Mutations in an antibody Fv against a DUF1841 family protein

The target was a DUF1841 family protein from Bacteroidota: MNAKEVLKQQFMAIVNNQLREGEPPETALALQRLVGEGYAEADARAMIAQCVAVEIYQVMQNEEPFNLARYLRNLSNLPQTPEES

The starting Fv, with its heavy (H:) and light (L:) chains each numbered sequentially, was: VH: QVQLVQSGAEVKKPGASVKVSCKASGYNIDSYETNWVRQATGQGLEWMGGMFARFNVTGYAQKFQGRVTMTTNTAISTAYMELSSLRSEDTAVYYCVRGNLVKDGGNYGAVFDPWGQGTLVTVSS VL: QSVLTQPPSASGTPGQRVTISCSGSSSNIGGFIVSWYQQLPGTAPKLLIYSNDERPSGVPDRFSGSKSGTSASLAIGGLQSEDEADYYCAAGDDSSTDLLVFGGGTRLTVL

The two are predicted to dock like this:
Amino acid sequence: MNAKEVLKQQFMAIVNNQLREGEPPETALALQRLVGEGYAEADARAMIAQCVAVEIYQVMQNEEPFNLARYLRNLSNLPQTPEES
Amino acid sequence: QVQLVQSGAEVKKPGASVKVSCKASGYNIDSYETNWVRQATGQGLEWMGGMFARFNVTGYAQKFQGRVTMTTNTAISTAYMELSSLRSEDTAVYYCVRGNLVKDGGNYGAVFDPWGQGTLVTVSS
Amino acid sequence: QSVLTQPPSASGTPGQRVTISCSGSSSNIGGFIVSWYQQLPGTAPKLLIYSNDERPSGVPDRFSGSKSGTSASLAIGGLQSEDEADYYCAAGDDSSTDLLVFGGGTRLTVL
């Protein structure tokens, strides 16, 4: 929630690029699933952006590459809070 | 070790543009967002925008939307901020800063560390 | 107008404890991490406090931060002449597209 709001332009831009390009396709699938479960589209996008934030944090703090497998796992588990491991 | 070094002071006329450079050392500029903050003489700090080079994304403060462009040349570890259609009220020191994420519990927030030394841009006729 | 309100000035004598307030709202301090920046005369700001109350390496433990509700506070114990500077709080803000909003700054004078 708060991480979404602090970095909202940049993280939302990443999410929007993924949706526009269809890559990875799991981002659009997660959005569709969450909206189908009754979440507002804005809230669903914010939850996806939190999964992006986890990966950006790891890149910045630990100089680790963006971990696609962890990102996809976190998307599938939404609305559960993204895991960092 | 971690350091941002900016280009020198500029004097410009109203209507001109200025491009300030910011060279990063001691870290991979591609892994962090580079942000720009300005400070008019005797005034406070004002966030202008940032660029995350790895993802080729930018975010600009609404006040500067349409007048500011932020870019990064990762091959030379240098970020740039260009401000166009300069006015006298754009006279300020312009800082580049490394954006970092910090945590408090499960929440992330942005902090700026380190800061460049600043670049004075004077806009006068 | 600054979104975050700080007193424009503060003062103390060496050895005293001073506090600098930062007042916001539920849209910023109430929901976001607060950071503090110190700007010594003629220099760039530097990160002083992050994550509301954490100190970066190299910042003395006489600097402390706290947050309660929609307000934050910076405390400086054992005041020294070198603490004479401008101090800025910063936080995110739900009502803004800006990454961070800053307080208006507090000029601390050590008498």
């Amino acid at each position: 929630m708060n991480a979404k709001e602090v970095l909202k332009q940049q993280f939302m831009a990443i999410v929007n690029n993924q949706l526009r390009e269809g890559e990875p396709p799991e981002t659009a699938l997660a959005l569709q699933r969450l909206v189908g479960e009754g979440y507002a589209e804005a809230d669903a996008r914010a939850m996806i952006a939190q999964c992006v934030a986890v990966e950006i944090y790891q890149v910045m703090q630990n100089e680790e590459p963006f971990n696609l497998a962890r990102y996809l796992r976190n998307l599938s588990n939404l609305p559960q809070t993204p895991e960092e491991s | 070790q971690v350091q941002l070094v900016q280009s020198g002071a500029e004097v410009k006329k109203p209507g001109a543009s200025v491009k300030v450079s910011c060279k990063a050392s001691g870290y991979n500029i591609d892994s962090y967002e580079t942000n720009w903050v300005r400070q008019a003489t005797g005034q406070g700090l004002e966030w202008m925008g940032g660029m995350f080079a790895r993802f080729n994304v930018t975010g600009y403060a609404q006040k500067f939307q349409g007048r500011v462009t932020m870019t990064t040349n990762t091959a030379i570890s240098t970020a740039y901020m260009e401000l166009s259609s300069l006015r006298s009220e754009d006279t300020a020191v312009y800082y580049c800063v490394r954006g970092n994420l910090v945590k408090d519990g499960g929440n992330y927030g942005a902090v700026f560390d380190p800061w460049g030394q600043g670049t004075l841009v004077t806009v006068s006729s | 107008q600054s979104v975050l309100t700080q007193p424009p000035s503060a003062s103390g004598t060496p050895g005293q404890r001073v506090t600098i307030s930062c007042s916001g709202s539920s849209s910023n301090i109430g929901g976001f991490i607060v950071s503090w920046y110190q700007q010594l005369p003629g220099t760039a700001p530097k990160l002083l406090i992050y994550s509301n109350d954490e100190r970066p390496s190299g910042v003395p433990d006489r600097f402390s931060g706290s947050k309660s509700g929609t307000s934050a506070s910076l405390a400086i114990g054992g005041l020294q002449s070198e603490d004479e500077a401008d101090y800025y709080c910063a936080a995110g803000d739900d009502s803004s597209t800006d990454l961070l909003v800053f307080g208006g700054g507090t000029r601390l004078t050590v008498l």

Every structure and effect on binding described here was computed rather than measured, and is presumably a reasonable guess at best.

L:Ser96→Arg, in CDR-L3, left predicted binding about level with the starting design, which remained the parent. The serine's backbone had hydrogen-bonded to target Lys8, whereas the arginine found no lasting partner. That bond apparently contributed little.

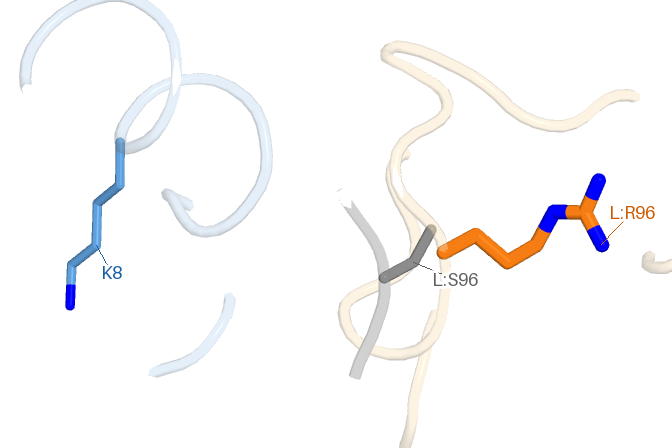
L:Ser96→Arg, with the old side chain in gray, the new one in orange and target Lys8 in blue. In every panel, a dashed line is a polar contact in that particular model; the text counts only contacts that most of the models share.

L:Gly92→Leu, in the same loop, came out far behind in the prediction and was dropped. The glycine had made no consistent contact with the target, yet the variant could not be placed on it reliably. No lost contact explained this, though there may have been too little room for a branched side chain.

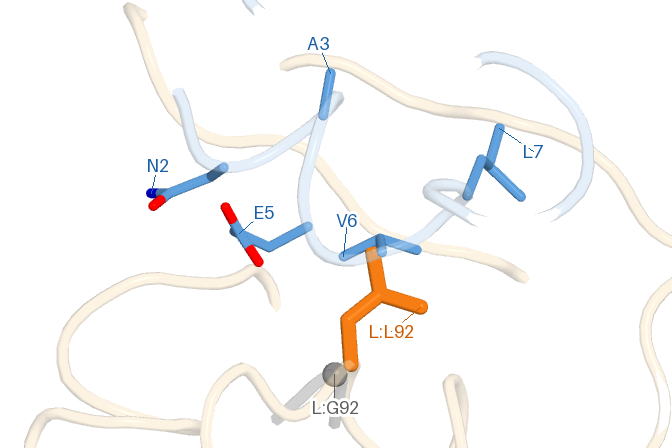
L:Gly92→Leu laid onto the parent's pose, with target Asn2, Ala3, Glu5, Val6 and Leu7.

With H:Lys103→Arg, in CDR-H3, predicted binding was much weaker, and the lysine stayed. It had rested against target Tyr57 and formed a salt bridge with target Glu84, while the arginine variant had no dependable binding mode. Both residues are positively charged, so the site probably depended on the reach or slimmer shape of lysine as well.

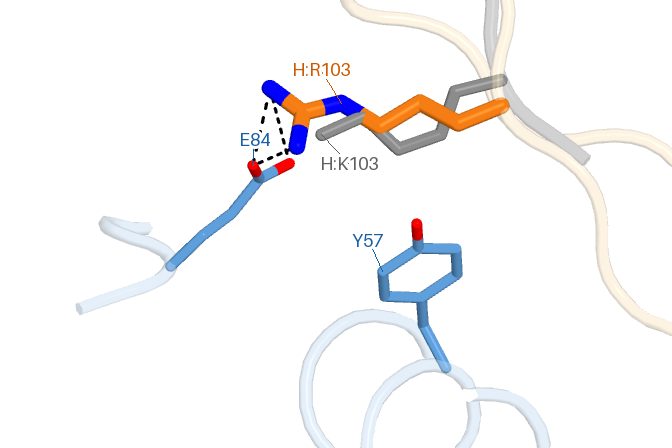
H:Lys103→Arg beside target Tyr57 and Glu84.

H:Phe55→Glu, in CDR-H2, made little difference to the prediction and was not kept. The phenylalanine had lain against target Ile14, Ile56 and Phe66. Glutamate held on to Ile14 alone, and the hydrogen bond from the H:Leu101 backbone to target Gln61 also disappeared. The contacts did not explain why a charge was tolerated beside this hydrophobic patch.

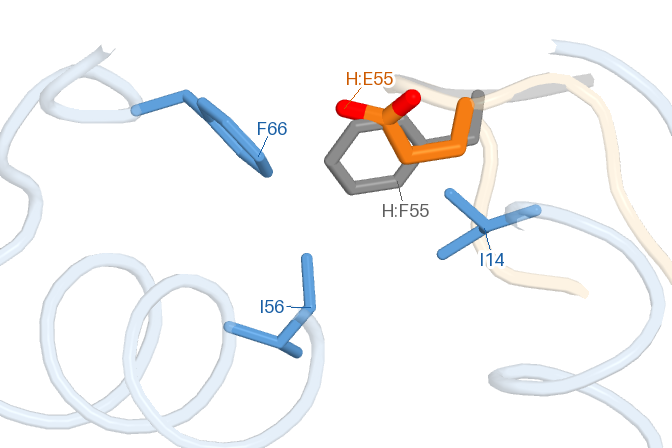
H:Phe55→Glu with target Ile14, Ile56 and Phe66.

The CDR-L3 variant L:Asp94→Tyr roughly tied with the parent in the prediction and did not replace it. The aspartate had only grazed target Lys8, and the tyrosine did no more with target Lys4, although L:Thr97 gained packing against target Gln9. The position seemed too peripheral for either the charge or the ring to matter much.

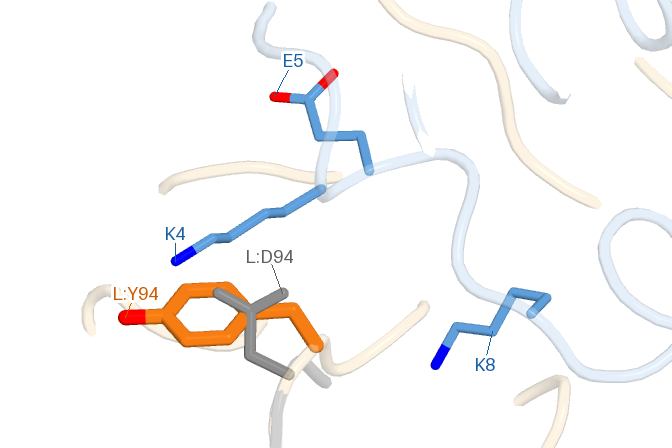
L:Asp94→Tyr near target Lys4, Glu5 and Lys8.

H:Gly50→Thr, in CDR-H2, weakened predicted binding and was set aside. The glycine had been in marginal contact with target Gln10, and with threonine the arrangement of the complex became uncertain. In the parent, that glutamine also hydrogen-bonded to H:Glu33 and lay against H:Val57, so an added side chain may have crowded it.

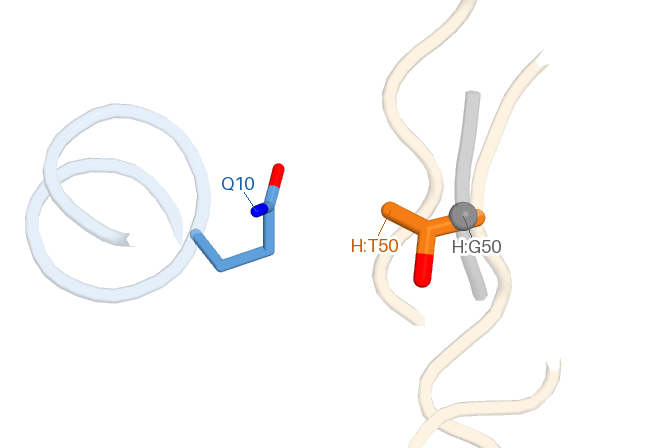
H:Gly50→Thr and target Gln10.

H:Tyr108→His put the variant far behind in the prediction, so this CDR-H3 tyrosine was retained. It had packed against target Ala53 and Tyr57 and hydrogen-bonded to target Glu84. The variant gave no trustworthy structure for comparison. Histidine is shorter and more polar, and presumably could not both cover the helix surface and reach the glutamate.

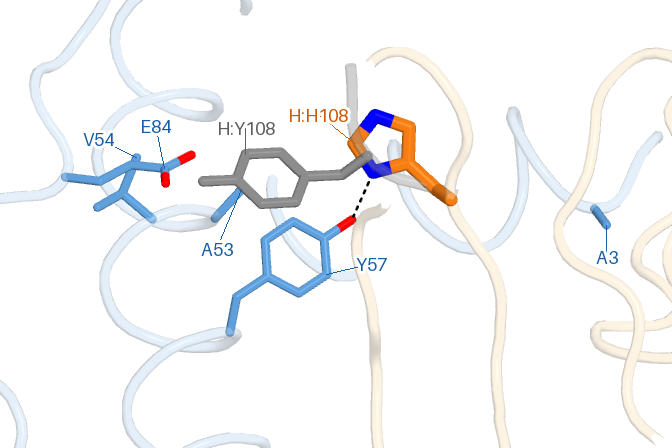
H:Tyr108→His among target Ala3, Ala53, Val54, Tyr57 and Glu84.

Predicted binding was weaker with H:Phe52→Asn, in CDR-H2, and the parent stood. The phenyl ring had sat against target Ile56 and Met60, whereas the asparagine variant's position on the target was unclear. A small polar amide was likely a poor substitute beside these hydrophobic side chains.

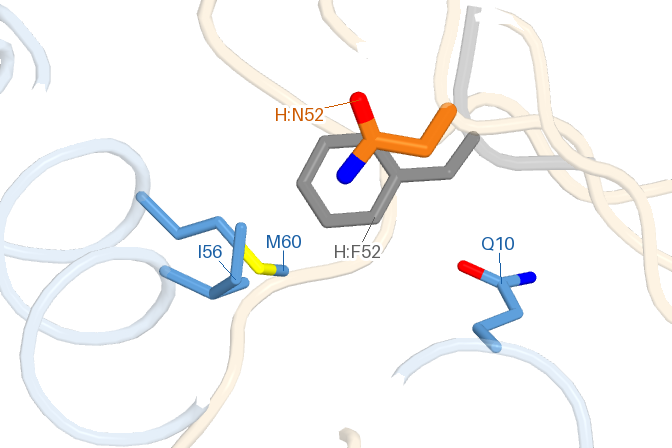
H:Phe52→Asn with target Gln10, Ile56 and Met60.

H:Thr58→Ser, also in CDR-H2, was about neutral in the prediction and was not carried forward. Threonine had brushed target Gln9, and serine brushed both Gln9 and Gln10. Elsewhere, H:Tyr32 gained a hydrogen bond to target Glu63, while H:Leu101 lost its backbone bond to target Gln61 and H:Tyr108 lost its packing against target Ala53. These changes may have been minor, or may have offset one another.

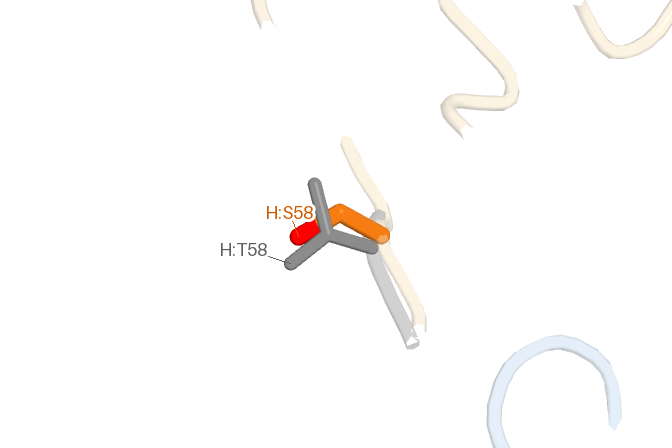
H:Thr58→Ser, with no target residue near enough to be drawn.

H:Leu101→Tyr, in CDR-H3, fell behind the parent in the prediction and was discarded. The leucine had nestled against target Leu7 and Tyr57, with its backbone bonded to target Gln61. No reliable contacts could be read for the tyrosine. The shape of leucine may have suited this space in a way that a long, flat side chain did not.

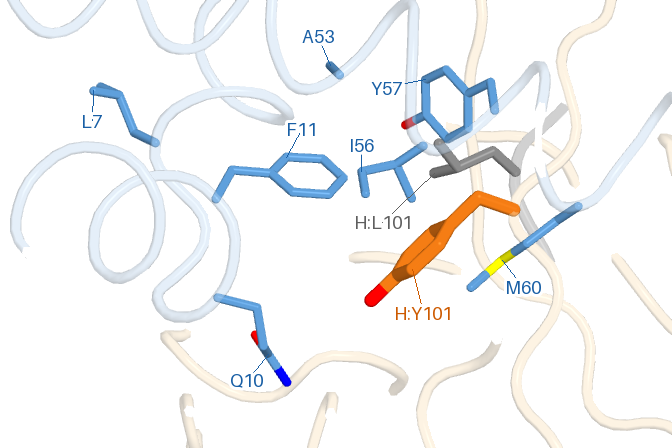
H:Leu101→Tyr among target residues including Leu7, Phe11, Ile56, Tyr57 and Met60.

L:Leu99→Arg, in CDR-L3, gave weaker predicted binding and was not adopted. Leucine had made hydrophobic contact with target Val6 and Leu7, and the arginine variant did not settle convincingly on the target. Burying a charge against this nonpolar stretch of helix was probably costly.

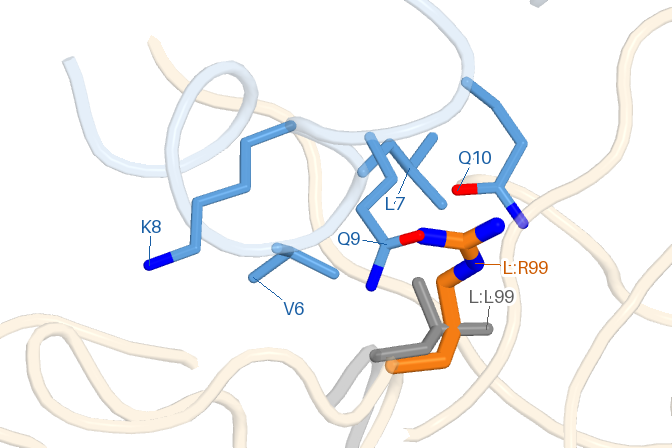
L:Leu99→Arg laid onto the parent's pose, with target residues Val6 through Gln10.

For H:Leu101→Phe, predicted binding was far weaker, and the parent was unchanged. The leucine's packing against target Leu7 and Tyr57 gave way to an ill-defined complex. Since phenylalanine has no hydroxyl, tyrosine's polar tip was unlikely to be the whole problem earlier, and the rigid ring they share seemed a poor fit.

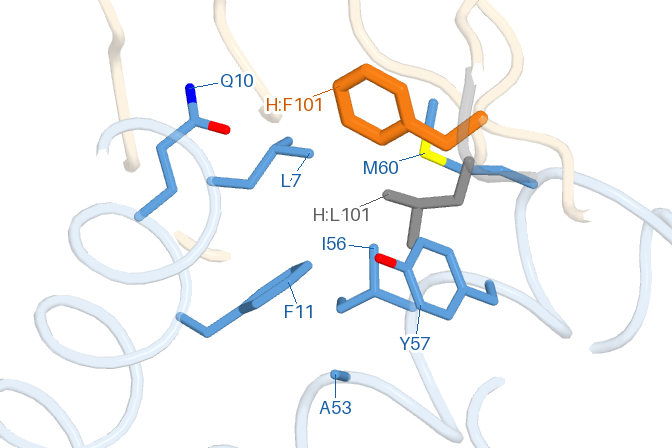
H:Leu101→Phe with target residues including Leu7, Gln10, Phe11, Ile56 and Tyr57.

H:Leu101→Ser came out far behind in the prediction and was rejected. The binding mode was again unresolved, and serine would offer little surface to target Leu7 and Tyr57. With a small polar residue and both aromatics disfavored, the site appeared to need a nonpolar side chain of about leucine's size and shape.

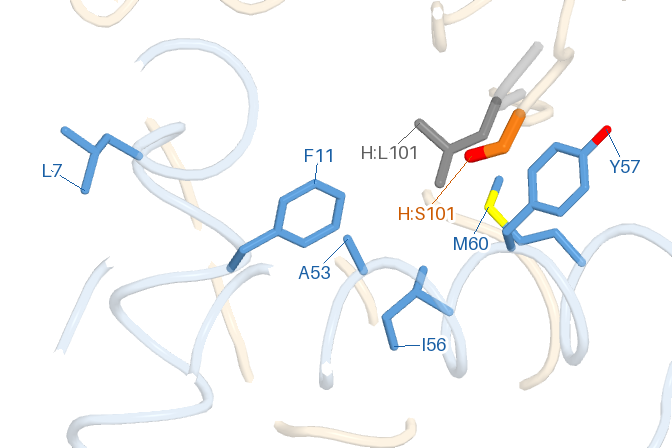
H:Leu101→Ser with target Leu7, Phe11, Ala53, Ile56, Tyr57 and Met60.

H:Arg54→Gln, in CDR-H2, came out ahead in the prediction, and this variant became the parent. Arginine had only skimmed target Val59, and glutamine made no persistent contact, so the contacts did not account for the gain. One possibility was that it helped to remove an unpaired charge from the edge of a hydrophobic surface.

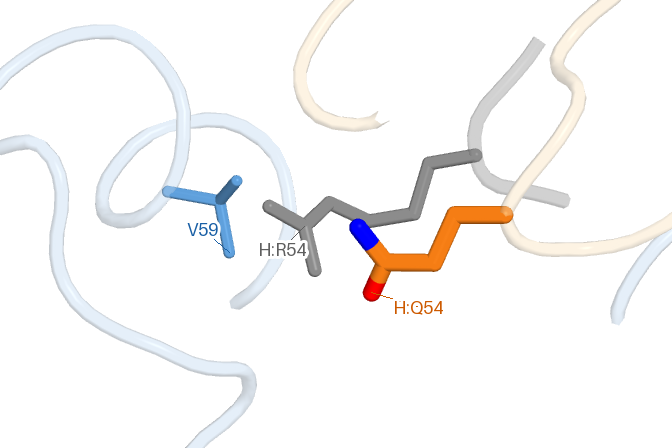
H:Arg54→Gln near target Val59.

H:Phe55→Tyr, made on the parent carrying H:Gln54, gave much stronger predicted binding and was kept. Tyrosine preserved the packing against target Ile14 and Ile56, lost that against target Phe66, and formed a hydrogen bond through its backbone to target Asn17. The Fv also shifted on the target, with H:Phe52 leaving target Met60 for Leu7 and Gln10. Because the new bond did not involve the added hydroxyl, the benefit may have come from this reseating. Glutamate had changed little here in the earlier parent, which suggested that polarity alone was not enough.

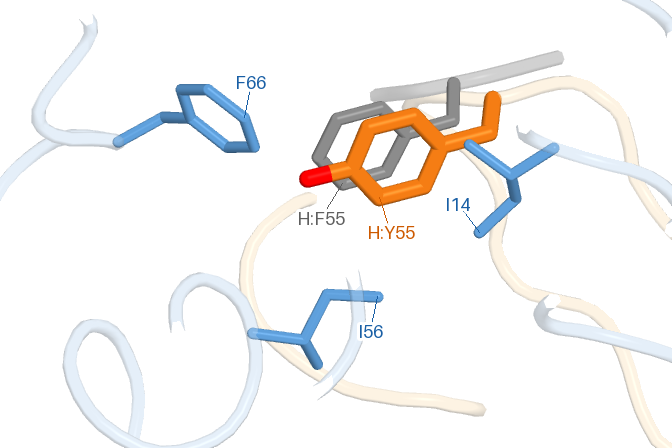
H:Phe55→Tyr with target Ile14, Ile56 and Phe66.

The best design overall was H:Arg54→Gln/H:Phe55→Tyr, which came out far ahead of the start in the prediction and had a confidently modelled interface. Its sequence was: VH: QVQLVQSGAEVKKPGASVKVSCKASGYNIDSYETNWVRQATGQGLEWMGGMFAQYNVTGYAQKFQGRVTMTTNTAISTAYMELSSLRSEDTAVYYCVRGNLVKDGGNYGAVFDPWGQGTLVTVSS VL: QSVLTQPPSASGTPGQRVTISCSGSSSNIGGFIVSWYQQLPGTAPKLLIYSNDERPSGVPDRFSGSKSGTSASLAIGGLQSEDEADYYCAAGDDSSTDLLVFGGGTRLTVL

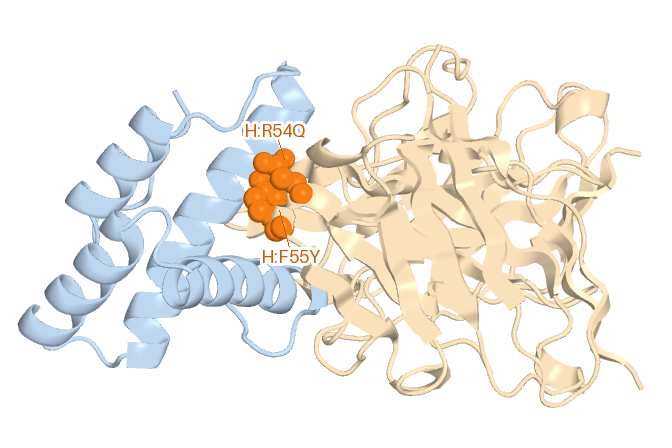
The whole final complex, with the target in pale blue, the Fv in pale orange and the side chains of H:Arg54→Gln/H:Phe55→Tyr as orange spheres.

The predictions favored a binder that fitted hydrophobic side chains closely against the target's helices. In the final model, H:Leu101 lay among target Leu7, Phe11, Ile56, Tyr57 and Met60, and this medium-sized aliphatic residue was preferred to every replacement tried. H:Lys103 and H:Tyr108 each combined packing against target Tyr57 with a polar bond to target Glu84, and even related residues substituted poorly. Hydrophobic side chains were also preferred at H:Phe52 and at L:Leu99, which covered target Val6 and Leu7. The predicted gains came from CDR-H2, with neutral H:Gln54 in place of arginine and aromatic H:Tyr55 against target Ile14 and Ile56.

The predictions argued against enlarging H:Gly50 or L:Gly92, putting a ring or a small polar residue at H:Leu101, and making H:Phe52 polar or L:Leu99 charged. The mutations tried at L:Asp94, L:Ser96 and H:Thr58 were tolerated but offered no predicted advantage.